# A nanobody against the helical surface of a bacterial heme oxygenase

The surface covered by this nanobody, on a biliverdin-producing heme oxygenase from Pseudomonadota, was built mostly from helices. Their nonpolar side chains formed a broad hydrophobic patch, bordered by histidines, lysines and an arginine-rich stretch. All structures and binding changes described here came from a computational model judging predicted interfaces, and none was measured.

Target sequence: MDTTTTSTATLSHSQALKAASHGTHERLDQRIMRAEPFAALANYGRFLQVQWRFHHDIAALYARADLALLLPDLAERQRLREIEQDLADLGLALPAPGAQAPALDPEHCPLAEALGWFYVAEGSNLGAALLFKATAALGLDEQRGARHLAGHPDGRLRHWRGFTGMLDAQPLRPAEQELMAGGARAAFTRVHRHVDELLA

Starting nanobody: EVQVVESGGGLVQPGGSLRLSCAASGFPVTGLAVLMGWYRQAPGNQHERVAIISLDGETEYPDSVKGRFTISRDNAKNTGYLQMNSLKSEDTAVYYCAARGGIFPGLRYWGQGTQVTVSS

Backbone model:
């Protein structure tokens, strides 16, 4: 039974966003699993390049003053530098940016759209616990190769709940709710394109 | 594919205890659920989250059960447990285990539910 069966049809923003992005999310998850990203270091290296591309796409969001007001720990949530260090640990160059720019203007897009993209980024931090355990079999840890997957000192669940609590408190009009859902779907689609380009 | 199966429900007197189990299987990557939780629904009410535990062992409880309910997990068995102590009549509900996995753990898989009845 999922959150859409509550009978009141009233959903929090995070619940609505989950429901609105379900299909794009499921297709991405299945696609990544088919690439077997943890079968070997080479597979993980290509996955790490996907992570770099996505975090590079969204990097300017972490400098936005409006987001910093909503999330006081915004700058600490950014993982791009850790991903670059993990690539260097594996002897890999930064990948070229994708051939096409993302459908995101991170410096100027409406706040609601930005929150949709953040939903995808923050959700991946929750799933990073699984990935962190998987990389241990490859001989990696938080000091070499899997730094960006390590948990926060305050805990992954607390960080995720802090984000969703902020999101659920936003007074979003229906049009803004649609922008947010569109942002999340666009983010999942963007990662899927990076996966297709880099994980063959 | 992914399966989530609860057990351990039943009838208990006020002040009593029950232990619920949630066996999960079939999650991608390591087979492990990233997040496991317990939810309950009494007739006429909405779902209430009563416990969550992350893969790293971090837990969260609402005030209504804090101090009385304890969630734990055994990652070797991919199984979660809810120890319910000092049960009250208002704890009567169908209890559902929910688990999330995958790289972007937005998909939540539910069990069929197990009835807990607190009555003298």
């Amino acid at each position: 039974m999922d959150t859409t069966t509550t009978s009141t049809a009233t959903l929090s923003h995070s619940q609505a966003l989950k429901a609105a992005s379900h299909g794009t999310h499921e297709r991405l998850d299945q696609r990544i699993m088919r690439a077997e990203p943890f079968a070997a270091l080479a597979n993980y290296g290509r996955f790490l390049q996907v992570q770099w591309r996505f975090h590079h796409d969204i990097a300017a969001l972490y400098a936005r003053a409006d987001l910093a007001l909503l999330l006081p720990d915004l700058a600490e949530r950014q993982r791009l530098r850790e991903i670059e260090q993990d690539l260097a640990d594996l002897g890999l160059a930064l990948p070229a940016p994708g051939a096409q720019a993302p459908a995101l203007d991170p410096e100027h897009c409406p706040l609601a759209e930005a929150l949709g993209w953040f939903y995808v980024a923050e959700g991946s931090n929750l799933g990073a616990a699984l990935l962190f355990k998987a990389t241990a079999a490859l001989g990696l840890d938080e000091q070499r190769g899997a730094r960006h997957l390590a948990g926060h000192p305050d805990g992954r669940l607390r960080h995720w709940r802090g984000f969703t609590g902020m999101l659920d408190a936003q007074p979003l009009r229906p049009a803004e709710q649609e922008l947010m859902a569109g942002g999340a779907r666009a983010a999942f689609t963007r990662v899927h394109r990076h996966v297709d380009e880099l994980l063959a | 594919e992914v399966q989530v199966v609860e057990s351990g429900g039943g009838l208990v007197q006020p002040g009593g205890s029950l232990r619920l189990s949630c066996a999960a299987s079939g999650f991608p990557v390591t087979g492990l659920a990233v997040l496991m939780g317990w939810y309950r629904q009494a007739p006429g009410n909405q779902h209430e989250r009563v416990a969550i535990i992350s893969l790293d062992g971090e837990t969260e409880y609402p005030d209504s059960v804090k101090g009385r309910f304890t969630i734990s997990r055994d990652n070797a068995k991919n199984t979660g447990y809810l120890q319910m102590n000092s049960l009250k009549s208002e704890d009567t509900a169908v209890y559902y285990c929910a688990a999330r996995g995958g790289i972007f753990p937005g998909l939540r898989y539910w069990g069929q539910g197990t009835q807990v009845t607190v009555s003298s």

Numbering is sequential along each chain and follows no antibody scheme. Each variant was made from, and compared with, the best design so far, called the template.

## CDR2 and CDR3

The first variant combined E58L and G106Q. In CDR2, Glu58 lay against target Gly155 and Leu157 and hydrogen-bonded to the backbone of Arg156, Leu157 and Arg158, while Gly106 in CDR3 only grazed target Lys18 and His25. Incorporating the pair was predicted to leave affinity about the same, and the template stayed. Leu58 lost the hydrogen bonds, whereas Gln106 reached target His25, Tyr119, Gly123 and Trp160 and bonded to the Tyr119 backbone. A loss and a gain may have cancelled.

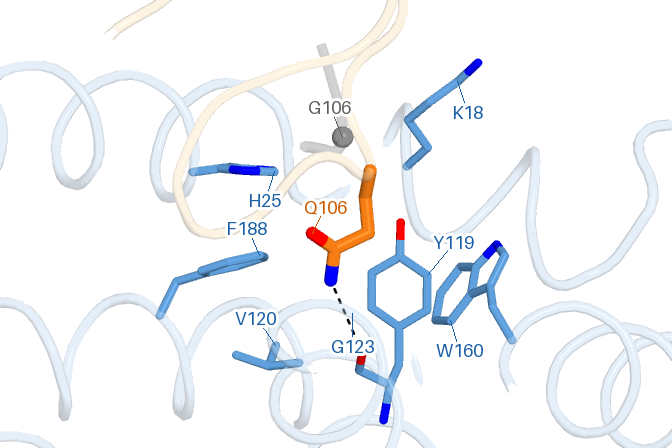
G106Q among target residues including His25, Tyr119 and Trp160, with the old side chain gray, the new one orange and the target's residues blue. Dashes in these pictures mark polar contacts in a single prediction; a bond that most other predictions lack is treated as absent in the text.

E60Y replaced a CDR2 glutamate that touched target Leu157 and formed a salt bridge with Arg161. The substitution seemed not to matter for predicted binding and was set aside. Tyr60 rested against Arg161 and hydrogen-bonded to it, which probably made up for the lost charge pair.

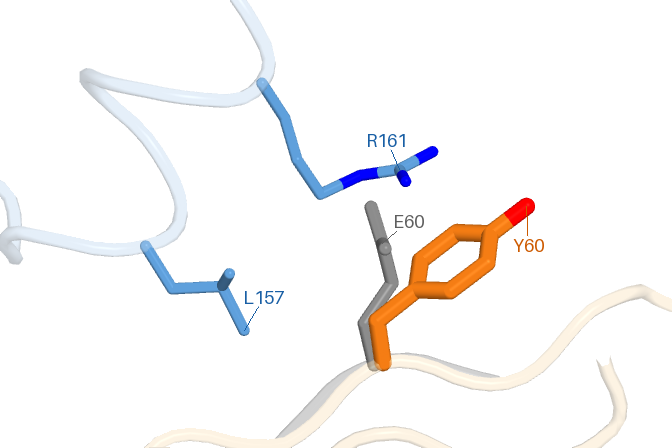
E60Y beside target Leu157 and Arg161.

P105A changed a CDR3 proline that sat against target Leu126 and Gly127. For modelled binding it was beneficial, and this variant became the template. Ala105 kept only the Leu126 contact, so the contacts did not explain the gain. Removing the proline ring may have let the loop settle more comfortably.

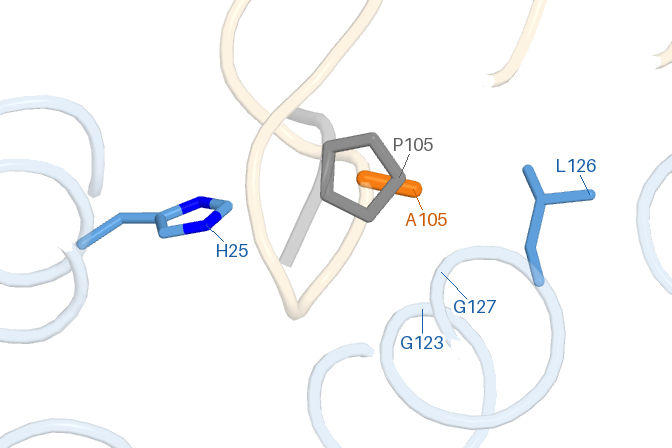
P105A near target Gly123, Leu126 and Gly127.

V29L and E58M came together. Binder Val29, in CDR1, touched target Met33 and Phe38, and Glu58 held the backbone of target Leu157 and Arg158. In sum, the prediction was a large setback. The model could not place this variant reliably, so there were no new contacts to read, and neither substitution could be singled out.

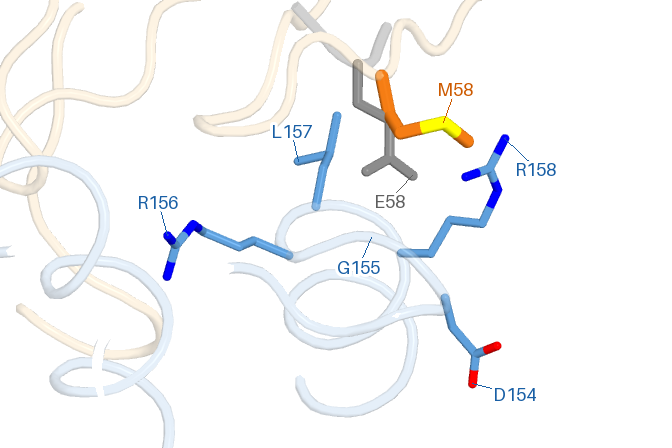
E58M near target Gly155 to Arg158, with the variant laid onto the template's pose.

E58Y, on its own, replaced that same backbone-binding glutamate. This variant was predicted to be a far weaker binder than the template, and it had no trustworthy pose. Since leucine had been tolerated here, at least alongside G106Q, lost hydrogen bonds may not have been the whole cause. The aromatic ring was perhaps too bulky so close to the target's backbone.

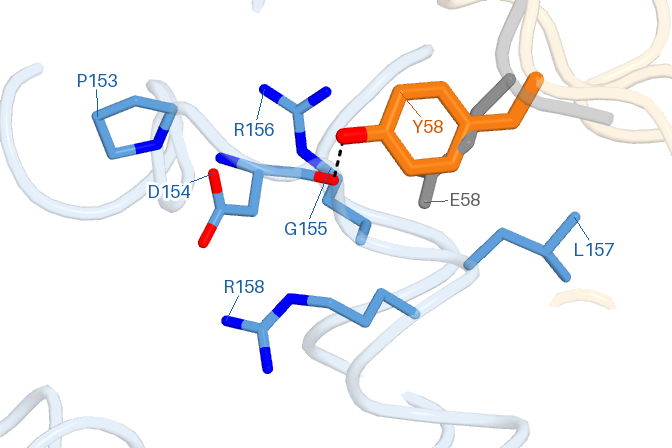
E58Y beside the target stretch from Pro153 to Arg158.

## The hydrophobic patch under CDR3 and CDR1

I103V and F104K altered the middle of CDR3. Ile103 touched target Asp29, Ile32, Met33 and Leu131, and Phe104 nestled among target His25, Leu28, Val120, Ser124 and Phe188. Incorporating both was predicted to reduce affinity sharply, and no dependable complex emerged. Burying a charged lysine in a largely nonpolar pocket was a plausible cause, although the shorter valine may have contributed.

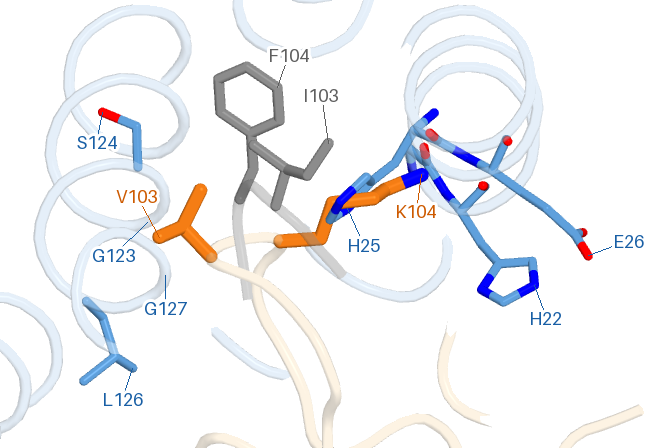
I103V and F104K near target His25, Ser124 and Leu126, with the variant laid onto the template's pose.

L32N changed a CDR1 leucine that only brushed target Leu130 and Lys133. It appeared to make no difference to computed binding and was not kept. Asn32 hydrogen-bonded to Lys133, but such a bond may gain little when water can serve both partners equally well.

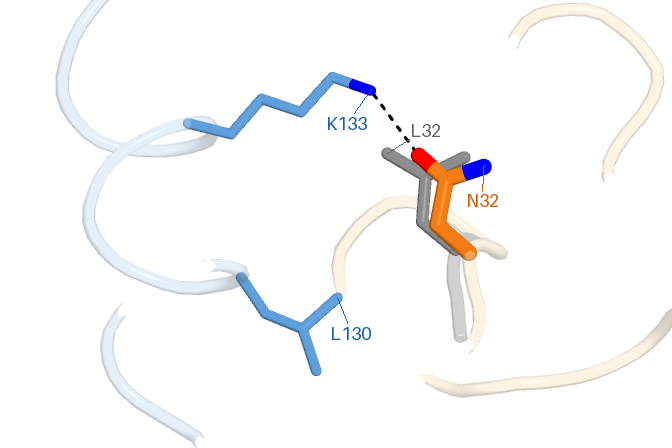
L32N beside target Leu130 and Lys133.

The next variant paired L32H, at that lightly engaged leucine, with A105Y, where alanine touched target Leu126. For predicted binding, the combination was very harmful, and the binder's position became uncertain. Position 32 had just accepted a polar residue, so crowding by Tyr105 was the likelier explanation, though it was not tested alone.

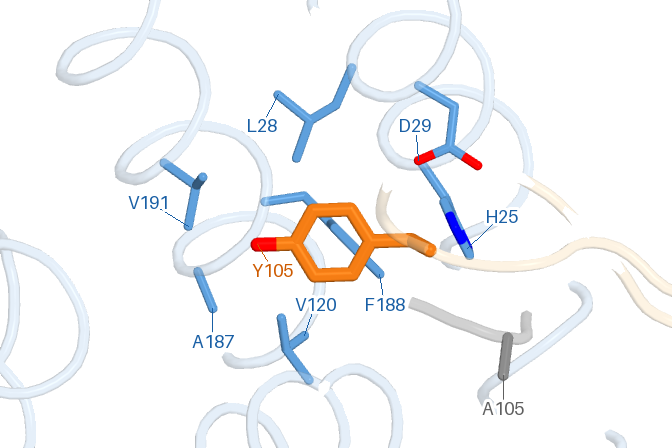
A105Y near target His25, Leu28 and Phe188, with the variant laid onto the template's pose.

V29I and L32Y both enlarged CDR1 residues, the valine against target Met33 and Phe38 and the leucine near target Leu130 and Lys133. The computed result amounted to a severe setback, with no credible pose. Both variants that enlarged Val29 had now fared badly, suggesting limited room there, but each had carried a second substitution.

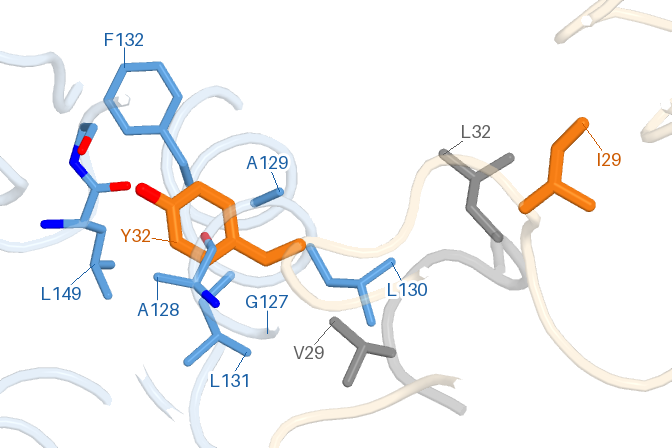
V29I and L32Y near target Leu130, Leu131 and Phe132, with the variant laid onto the template's pose.

T30L was combined with G106S. Thr30 in CDR1 touched target Ala134, and Gly106 skimmed target Lys18, His25 and Tyr119. This variant was a stronger predicted binder than the template and took its place. Leu30 reached Lys133 as well as Ala134, Ser106 settled against His25, and binder Val29 gained contact with target Leu130. Both substitutions plausibly filled spare space, and their contributions could not be separated.

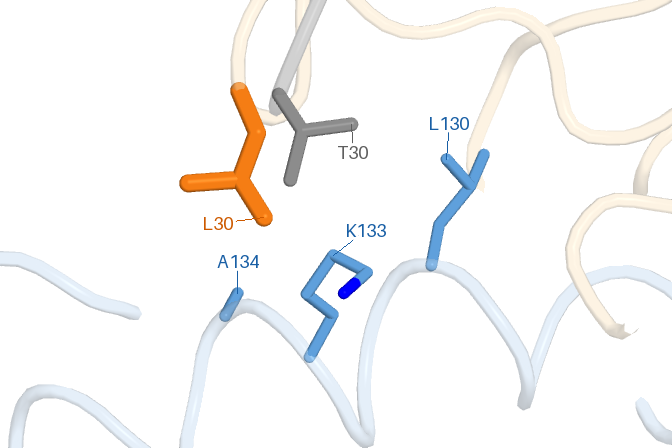
T30L beside target Leu130, Lys133 and Ala134.

V29N and L30V followed, where Val29 now leaned on target Leu130, and Leu30 on target Lys133 and Ala134. Incorporating them was expected to reduce affinity. Val30 kept both contacts and added Leu130, but Asn29 made only glancing contact with target Met33 and Phe38. That pointed, without proof, to the loss of a nonpolar side chain at binder position 29.

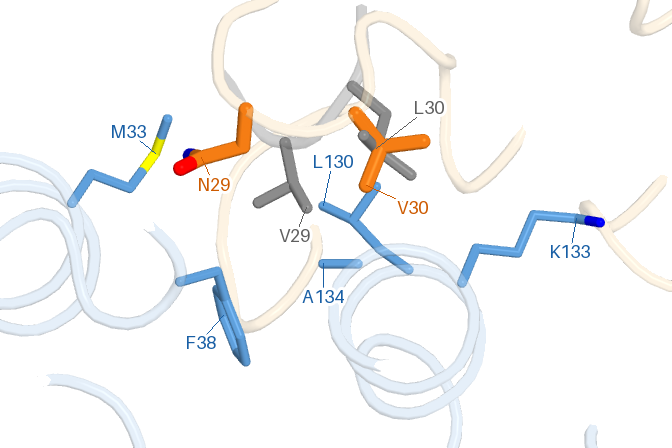
V29N and L30V among target Met33, Phe38, Leu130, Lys133 and Ala134.

I103N replaced the isoleucine that lay against target Asp29, Ile32 and Leu131 and bonded to Asp29 through its backbone. The substitution seemed to hurt modelled binding. Asn103 kept the backbone bond and still touched Ile32 and Leu131, and binder Ser106 even gained a hydrogen bond to target His25. The likely cost was chemical, since an amide gives up water to sit against hydrocarbon side chains and gets little back.

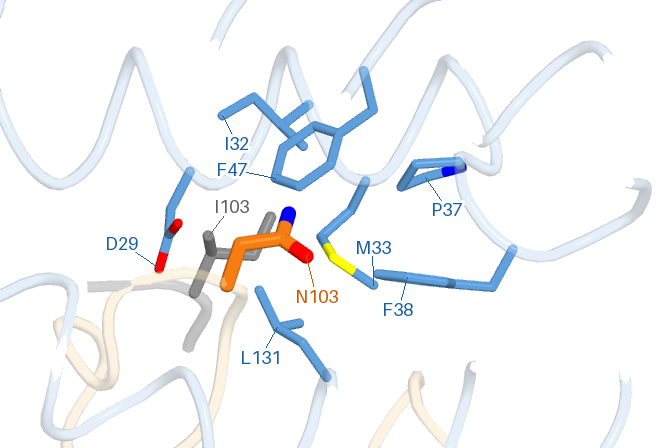
I103N near target Asp29, Ile32, Met33 and Leu131.

## Around target Lys18 and Leu130

L32F and R100D were made together. Binder Leu32 by now rested on target Leu130, while Arg100 in CDR3 sat close to target Lys18, another positive charge. For predicted binding, the pair was beneficial, and it was carried into the template. Asp100 formed a salt bridge with Lys18, and Phe32 stayed on Leu130. Nearby, binder Val29 gained target Asp29, and Leu30 traded target Lys133 for Met33 and Leu130. Turning repulsion into attraction was the simplest explanation, though the CDR1 adjustments may also have helped.

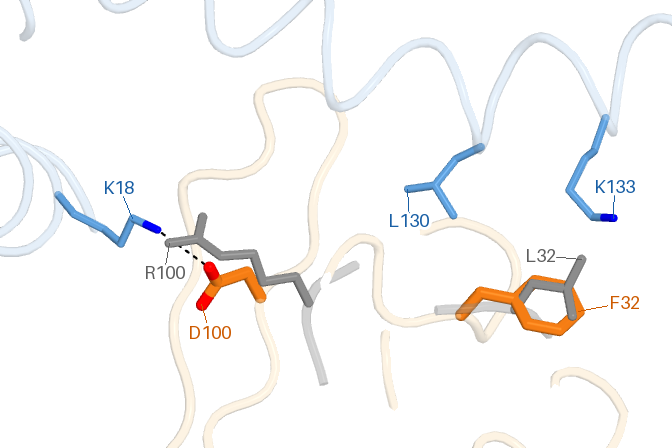
R100D and L32F with target Lys18, Leu130 and Lys133.

G101Q added a side chain to a CDR3 glycine that scarcely reached target His25. The prediction came to a neutral change, and the template stood. Gln101 only brushed target His25 and Leu130, and a few contacts shifted elsewhere. The added atoms apparently found little to hold.

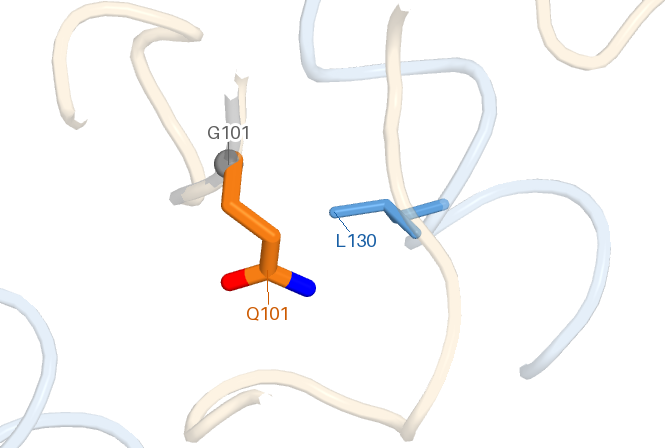
G101Q near target Leu130.

V34F and Y109Q changed a CDR1 valine seated on target Leu126, Gly127 and Leu130, and a CDR3 tyrosine against target His22. This variant was a much weaker binder than the template in the model. Phe34 touched the same residues, but Gln109 had no stable partner. Binder Val29 lost target Asp29 and Leu30 lost target Met33 and Leu130, despite some gains elsewhere. The larger ring may have displaced CDR1, the missing tyrosine may have mattered, or both.

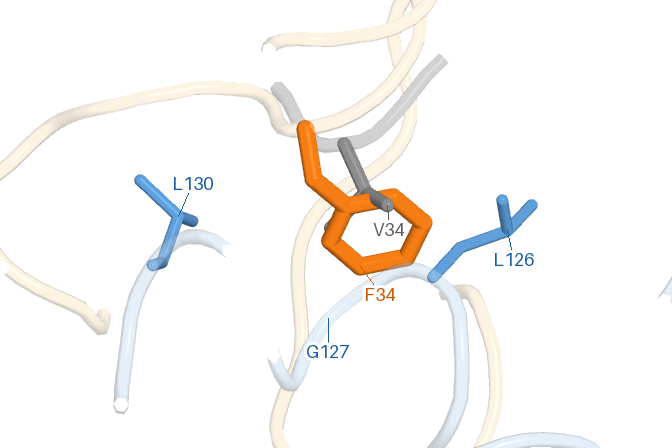
V34F against target Leu126, Gly127 and Leu130.

L30I and F32L altered the leucine touching target Met33, Leu130 and Ala134 and the phenylalanine on Leu130. Incorporating them was not predicted to alter affinity appreciably, so the template was retained. Ile30 exchanged Met33 for target Lys133, Leu32 made only faint contact, and binder Val29 and Val34 lost target Asp29 and Gly127, respectively. Giving up Phe32 at little cost suggested that Asp100 had mattered more in the earlier pair, although no variant isolated it.

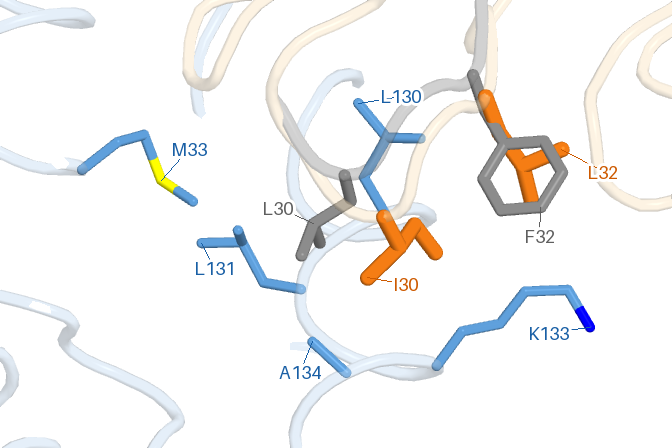
L30I and F32L among target Met33, Leu130, Lys133 and Ala134.

## The whole interface

The best design carried T30L, L32F, R100D, P105A and G106S. It had a confidently modelled interface and was predicted to bind far better than the starting nanobody.

Its sequence: EVQVVESGGGLVQPGGSLRLSCAASGFPVLGFAVLMGWYRQAPGNQHERVAIISLDGETEYPDSVKGRFTISRDNAKNTGYLQMNSLKSEDTAVYYCAADGGIFASLRYWGQGTQVTVSS

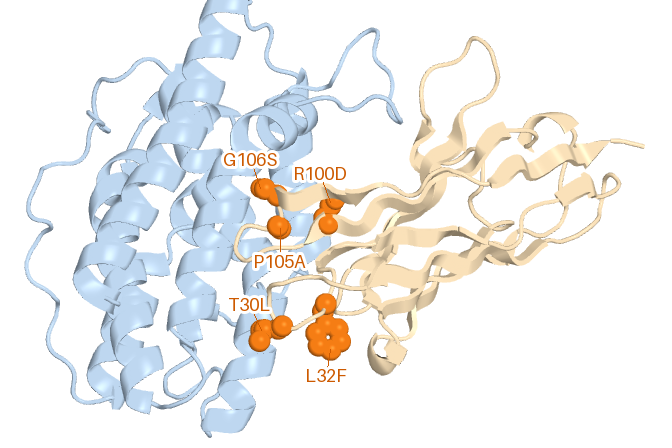
The final complex, with the target pale blue, the binder pale orange and the side chains that differ from the start as orange spheres.

The predictions favored a nonpolar center. In CDR3, Ile103 covered target Ile32 and Leu131, and Phe104 filled the pocket lined by target Leu28, Val120 and Phe188. In CDR1, they favored valines at positions 29 and 34 and leucine or isoleucine at 30, all gathered around target Leu130. Small residues suited the stretch after Phe104, with alanine at 105 and, at 106, a serine that hydrogen-bonded to target Tyr119 in the final model.

Around this center, the favored design met the target's basic rim with acidic side chains: Asp100 at Lys18, Asp56 at Arg156 and Glu60 at Arg161, with Glu58 holding the nearby target backbone. Binder positions 32, 60 and 101 accepted some change with little predicted effect.

The clearest things to avoid were asparagine at 103 and tyrosine at 58, each tested alone. Paired substitutions also argued, less firmly, against a charge at 104, aromatic bulk at 34 or 105, a larger or polar residue at binder position 29, and the loss of Tyr109.